Student: The target is the NFACT RNA-binding domain-containing protein from Chlorovirus.

Target sequence: MNMKFFEHNGFSVVAGTNARENDVLTMSSRTGDLWFHASGVPGSHVIVKSAANVDTDTVKFAAGIAAKMSKAPAGAVSVDYTDVSNVEKRKFSKAGEVFLLEFQTVYCRK

Starting antibody Fv: VH: QVQLQQSDAELVKPGASVKISCKASGYTFTLYNMHWAKQKPEQGLEWIGYINPLDGETKYNEKFKGKATLTADKSSSTAYMQLNSLTSEDSAVYFCKRGTPAHWGQGTTLTVSS VL: DIQMTQSPASLSVSVGETVTITCRASENVRNRLAWYQQKQGKSPQLLVYAASVLYDGVPSRFSGSGSGTQYSLKINSLQSEDFGSYYCQHYDNLPFTFGGGTRLEIK

Predicted structure:
Amino acid sequence: MNMKFFEHNGFSVVAGTNARENDVLTMSSRTGDLWFHASGVPGSHVIVKSAANVDTDTVKFAAGIAAKMSKAPAGAVSVDYTDVSNVEKRKFSKAGEVFLLEFQTVYCRK
Amino acid sequence: QVQLQQSDAELVKPGASVKISCKASGYTFTLYNMHWAKQKPEQGLEWIGYINPLDGETKYNEKFKGKATLTADKSSSTAYMQLNSLTSEDSAVYFCKRGTPAHWGQGTTLTVSS
Amino acid sequence: DIQMTQSPASLSVSVGETVTITCRASENVRNRLAWYQQKQGKSPQLLVYAASVLYDGVPSRFSGSGSGTQYSLKINSLQSEDFGSYYCQHYDNLPFTFGGGTRLEIK
């Protein structure tokens, strides 16, 4: 595994670097972890571990990683985030493909 | 268990204001947007807007700008919608809901009586 | 704003029949579409999200389909508890508009 690890304001942040790592990272995460992904484009899944008391700056940090590690063009990038419990892998999904029950969106610049 | 408990029905006079509450429990309040919707019996559902409780950011349907004001109190896990300058057109059931599709409050009936 | 055109507005059918309700979006909503059931005097309840994913606990006789601008909810072998109102809603770009609704009544 070649996942990327970060630390911000006391939170551990992990990003997958390919579809298989994205699946492993997302499926091994627990309720209370925050999941981030650039909206509508291929890109890394980014997880903020144990995020119940997360601050706005850490949300922006993790969203920035998701934007940077995506196929989105330079400029404004929409990033979706949600508790990982809202991220569902369906039986016949492709690697890295998930469905979101609920999510919030923030804008970042790439 | 996710629960959204809304305040009781209101009967108010035209021109008044009202503040409807939505108390959240069973999840981390700051991690989910709180949305509001209006329903008149014969006119279906209208999306009013949302608030992000983490930072207080709001987004409104243009139709409800100036009519509705959304706030949230992190310490009590409660979202609020204030409706101003009430008319009979504001008589409806108002719902709070978590996120885009999933959890709804029980509704608050507002009656604006002349 | 993305307009949601839901049809039919009402439908009279018998138990055991198959029903299809449609929503047409004025632009692509990228499968960010939900279907709700609402019983009289109750809150709407989620049936389907992401256009086609059945919400936990919803009977398998319900199914969602479609993509782009055209979406459908299908109810196979209608049961007496399925009568009520149905709404679609997109949650792609703001505002998150609802379809006009479909009232499903016993024939």

Tutor: All structures and binding effects here are computed, not measured.

Student: Numbering each chain sequentially, what about glutamine in place of heavy-chain (HC) Arg98 and glycine in place of light-chain (LC) Arg30?

Tutor: The predicted effect is strongly negative. Arg98 forms a salt bridge with target Glu102, while Arg30 grazes target Ser39 and Gly40. The variant cannot be placed reliably, so its contacts are unknown. The starting design remains our template.

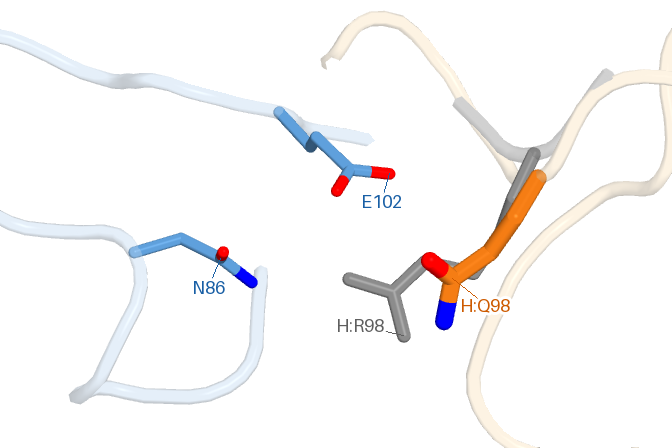
Glutamine in place of HC Arg98, overlaid on the starting pose near target Asn86 and Glu102 (old side chain gray, new orange, target blue). Here and below, any dashes link polar atoms that lie close in one sampled model; some don't hold up in repeat predictions, and the text doesn't count them.

Student: And isoleucine in place of HC Thr30, with threonine in place of HC Pro101?

Tutor: A large predicted gain, making this the template. Pro101 rests against target Leu101 and Glu102. Threonine brings a hydroxyl and a backbone NH, both absent from proline, and hydrogen-bonds to Glu102 and the Leu101 backbone. HC Thr100 also gains bonds to Glu102. Ile30 only brushes the target, so this polar network is the likelier cause.

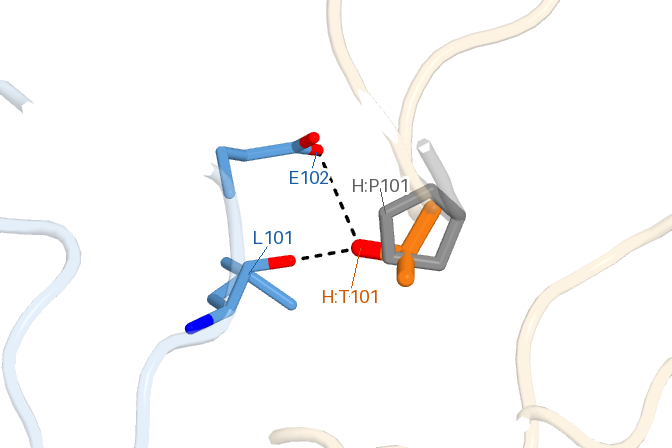
Threonine in place of HC Pro101, with target Leu101 and Glu102.

Student: Asparagine in place of HC Thr100, and serine in place of LC Arg30?

Tutor: Predicted affinity is essentially unchanged, so the template stays. Asn100 trades one bond to target Glu102 for one to the target Phe103 backbone. Ser30 loses arginine's hydrogen bond to target Ser39. The effects may cancel.

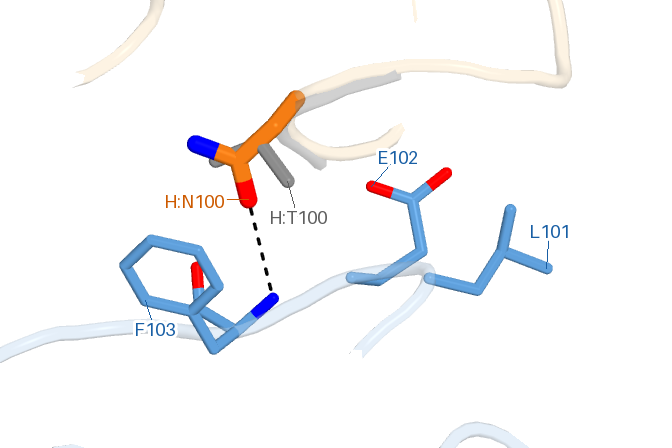
Asparagine in place of HC Thr100, with target Leu101, Glu102 and Phe103.

Student: Tryptophan in place of HC Leu31, with alanine in place of HC Gly99?

Tutor: Predicted affinity decreases sharply. Trp31 extends leucine's contact with target Leu34 to Gly32, Ala51, Ala52 and Asp83. But Ala99 presses against target Glu102, and HC Thr100 and Thr101 lose bonds to that glutamate. The added methyl may disturb the loop.

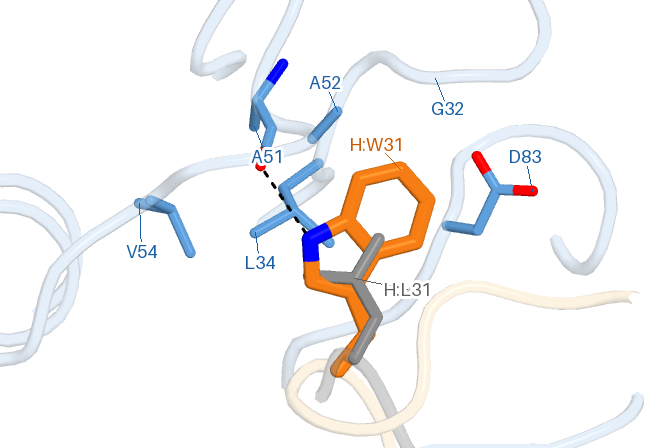
Tryptophan in place of HC Leu31, with target Leu34, Ala51, Ala52 and Asp83.

Student: How about valine in place of HC Tyr32 and glutamate in place of LC Arg32?

Tutor: A large predicted loss, with no dependable pose. Tyr32 hydrogen-bonds to target Asn86 and lies against Glu102. Arg32 engages target Ser39, Asp80 and Phe103. Valine lacks the hydroxyl, and glutamate would plausibly repel Asp80, arginine's salt-bridge partner.

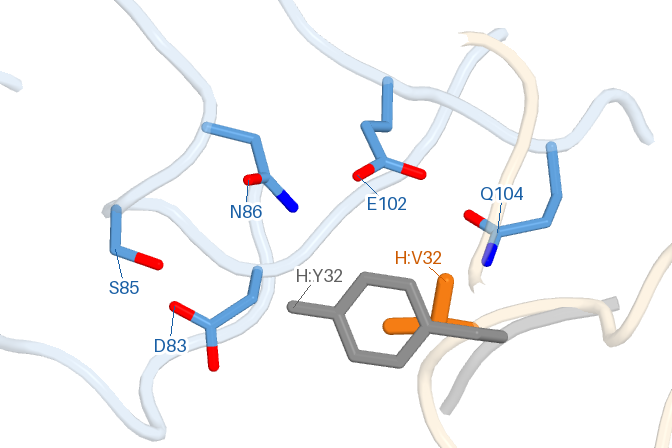
Valine in place of HC Tyr32, with target Asn86 and Glu102.

Student: Isoleucine in place of HC Thr101, and valine in place of LC Tyr49?

Tutor: The predicted effect is strongly negative. Lacking a hydroxyl, Ile101 retains only its backbone bond to target Glu102. Tyr49's ring covers target Phe99, Leu100 and Leu101, whereas valine reaches just Leu101. Either change could be costly.

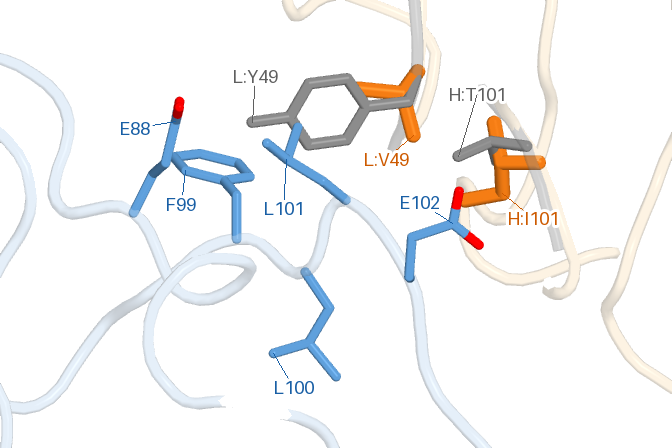
Valine in place of LC Tyr49 and isoleucine in place of HC Thr101, with target Phe99, Leu100, Leu101 and Glu102.

Student: Alanine in place of HC Leu31, with methionine in place of HC Gly99?

Tutor: Predicted affinity decreases greatly. Ala31 no longer reaches target Leu34. Met99 pushes against target Glu102 and Gln104, and HC Tyr32 loses its bond to target Asn86. Position 99 may have little room for a side chain.

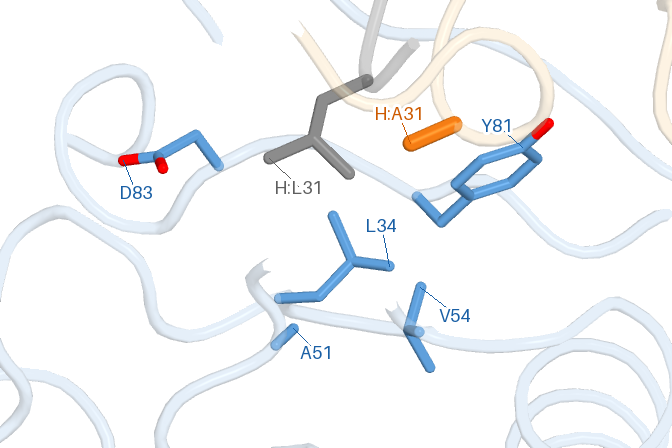
Alanine in place of HC Leu31, with target Leu34, Ala51 and Asp83.

Student: Phenylalanine in place of HC Leu31, and glutamine in place of LC Arg30?

Tutor: The predicted effect is about neutral, and the template stands. Phe31 spreads beyond target Leu34 to Gly32, Ala51, Ala52 and Asp83, but Gln30 gives up the bond to target Ser39. Losing the arginine may mask a benefit.

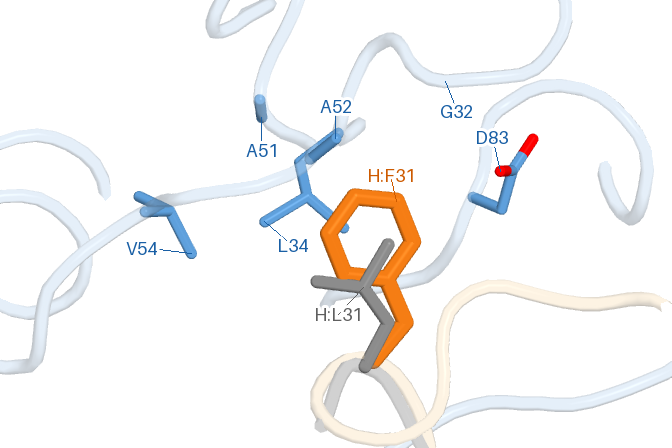
Phenylalanine in place of HC Leu31, with target Gly32, Leu34, Ala51, Ala52 and Asp83.

Student: Glutamine in place of HC Arg98, with valine in place of LC Tyr91?

Tutor: A predicted loss. Here Arg98 only skims target Asn86 and Glu102, while Tyr91 leans on target Phe103. Neither replacement holds a stable contact, and HC residues 100 to 102 lose hydrogen bonds, suggesting that one or both originals support that loop.

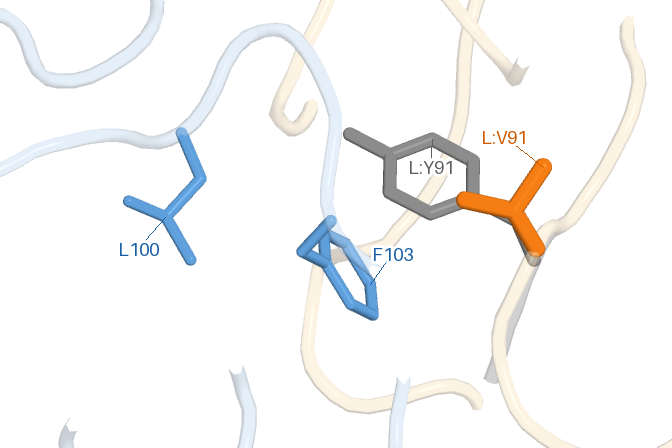
Valine in place of LC Tyr91, with target Leu100 and Phe103.

Student: Asparagine in place of HC Thr100, with phenylalanine in place of LC Tyr91?

Tutor: Predicted affinity increases, and both mutations enter the template. Asn100 again swaps a bond to target Glu102 for one to the Phe103 backbone, and also nestles against that residue. Phe91 touches Phe103 more lightly than tyrosine, so contacts show no benefit from it. Retaining LC Arg30 may let asparagine's advantage emerge.

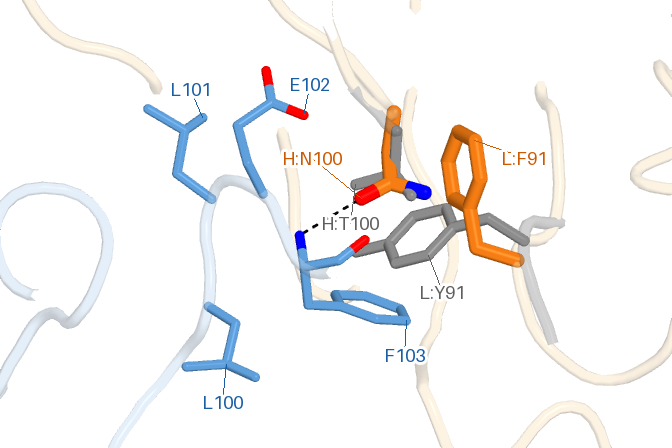
Asparagine in place of HC Thr100 and phenylalanine in place of LC Tyr91, with target Glu102 and Phe103.

Student: Isoleucine in place of HC Thr28, and phenylalanine in place of HC Leu31?

Tutor: The predicted effect is positive, giving a new template. Ile28 meets target Ala52 as threonine does, but with a more hydrophobic surface. Phe31 covers the wider patch around target Leu34 and makes a backbone bond to Gln104. Both plausibly help.

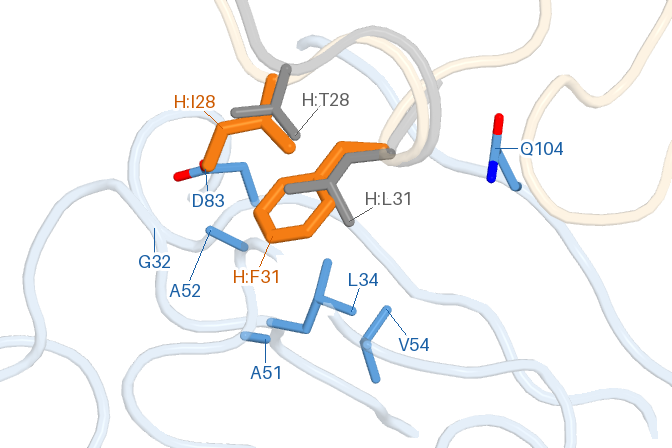
Phenylalanine in place of HC Leu31 and isoleucine in place of HC Thr28, with target Leu34, Ala52 and Gln104.

Student: Glycine in place of HC Leu54, with threonine in place of HC Asn100?

Tutor: Predicted affinity decreases. Gly54 gives up leucine's contact with target Asp55. Thr100 touches target Phe103 but lacks asparagine's bonds to Glu102 and Phe103. HC Arg98 regains its salt bridge to Glu102, apparently without compensating.

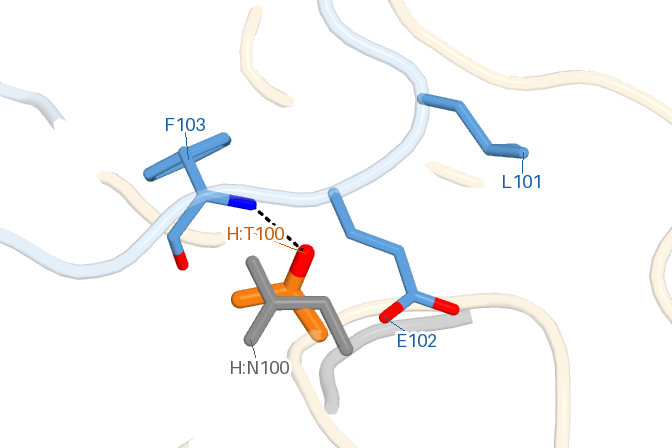
Threonine in place of HC Asn100, with target Leu101, Glu102 and Phe103.

Student: Phenylalanine in place of HC Asn52, and tryptophan in place of LC Phe91?

Tutor: A large predicted loss. Asn52 sits lightly by target Tyr81, whereas Phe52 lies against target Gln104, which loses its bond to HC Phe31. Trp91 merely grazes target Phe103, where phenylalanine now sits snugly. The extra bulk may shift the interface.

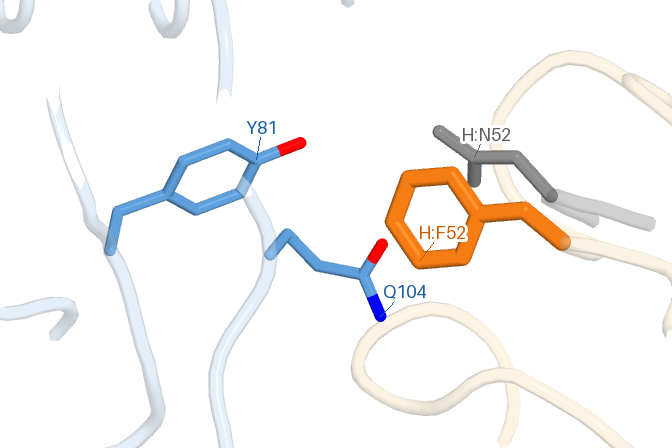
Phenylalanine in place of HC Asn52, with target Tyr81 and Gln104.

Student: Aspartate in place of HC Asn33, with valine in place of LC Tyr55?

Tutor: The predicted effect is strongly negative. Asp33 still hydrogen-bonds to target Gln104, but the backbone bonds from HC positions 31 and 33 disappear. Val55 loses tyrosine's contact with target Leu101. Both the new charge and the missing ring are suspects.

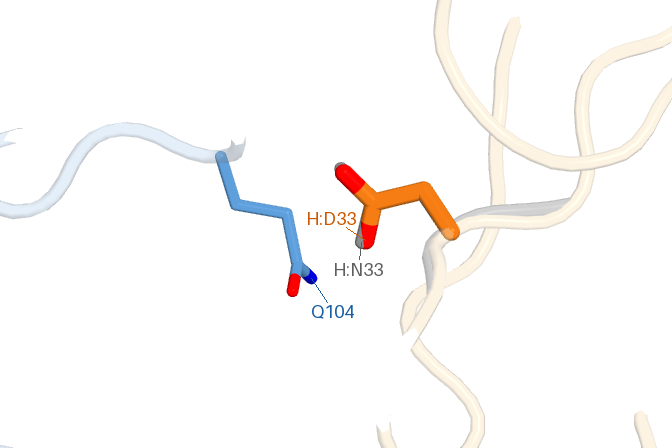
Aspartate in place of HC Asn33, with target Gln104.

Student: Asparagine in place of HC Ile28, and leucine in place of HC Thr101?

Tutor: Predicted affinity decreases steeply. Asn28 exchanges nonpolar contact with target Ala52 for a bond to its backbone. Leu101 touches target Leu101 but, like isoleucine earlier, keeps only the backbone bond to Glu102. Threonine's hydroxyl again appears important.

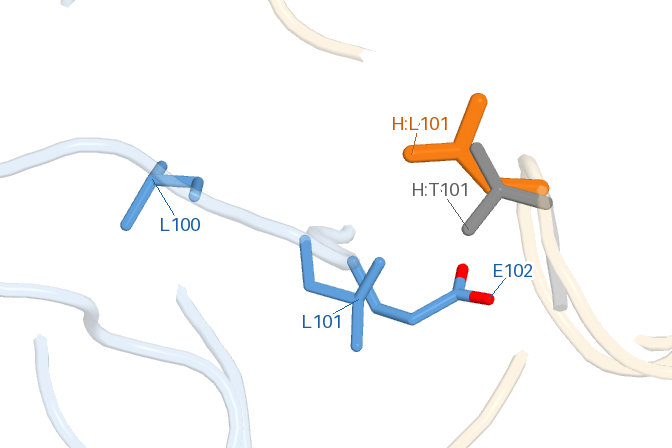
Leucine in place of HC Thr101, with target Leu100, Leu101 and Glu102.

Student: Tryptophan in place of HC Phe31, with glycine in place of HC Leu54?

Tutor: A large predicted loss. Trp31 keeps phenylalanine's contacts and adds a bond to the target Ala51 backbone, while Gly54 loses target Asp55. The contacts hardly explain so large a drop, and neither mutation appears alone.

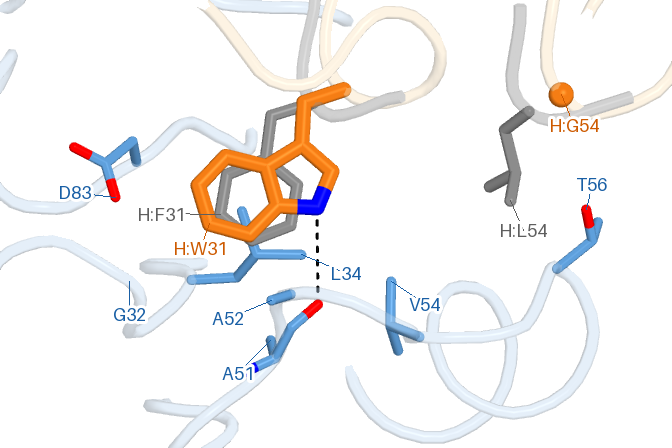
Tryptophan in place of HC Phe31 and glycine in place of HC Leu54, with target Leu34, Ala51 and Thr56.

Student: Which design comes out best?

Tutor: The template carrying HC Ile28, Ile30, Phe31, Asn100 and Thr101, plus LC Phe91. It shows a large predicted gain over the start, with a confidently modelled interface.

Final sequence: VH: QVQLQQSDAELVKPGASVKISCKASGYIFIFYNMHWAKQKPEQGLEWIGYINPLDGETKYNEKFKGKATLTADKSSSTAYMQLNSLTSEDSAVYFCKRGNTAHWGQGTTLTVSS VL: DIQMTQSPASLSVSVGETVTITCRASENVRNRLAWYQQKQGKSPQLLVYAASVLYDGVPSRFSGSGSGTQYSLKINSLQSEDFGSYYCQHFDNLPFTFGGGTRLEIK

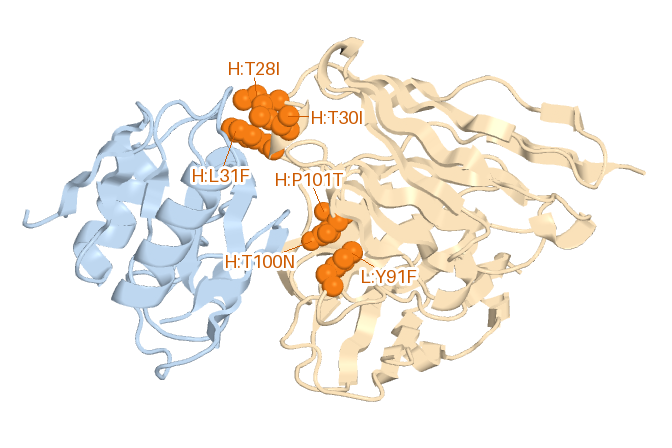
The final complex, with the target pale blue, the binder pale orange and changed side chains as orange spheres.

Student: So what does this target want?

Tutor: The predictions favor compact hydrogen-bonding residues, HC Asn100 and Thr101, along target Leu101 to Phe103, with glycine at HC 99. They favor phenylalanine at HC 31 over target Leu34, and nonpolar HC Ile28 and Leu54 by target Ala52 and Asp55. HC Tyr32 and Asn33 supply polar partners for target Asn86 and Gln104.

On the LC, they favor aromatic rings at 49, 55 and 91 against target Phe99 to Phe103, and arginines at 30 and 32 facing target Ser39, with Arg32 also pairing with Asp80.

Paired mutations leave individual blame uncertain, but the predictions disfavor losing HC Arg98 or the Thr101 hydroxyl, shrinking those aromatics, adding acids at LC 32 or HC 33, and adding bulk at HC 52 or 99. Tryptophan at HC 31 or LC 91 appears only in predicted losses, even where it adds contacts.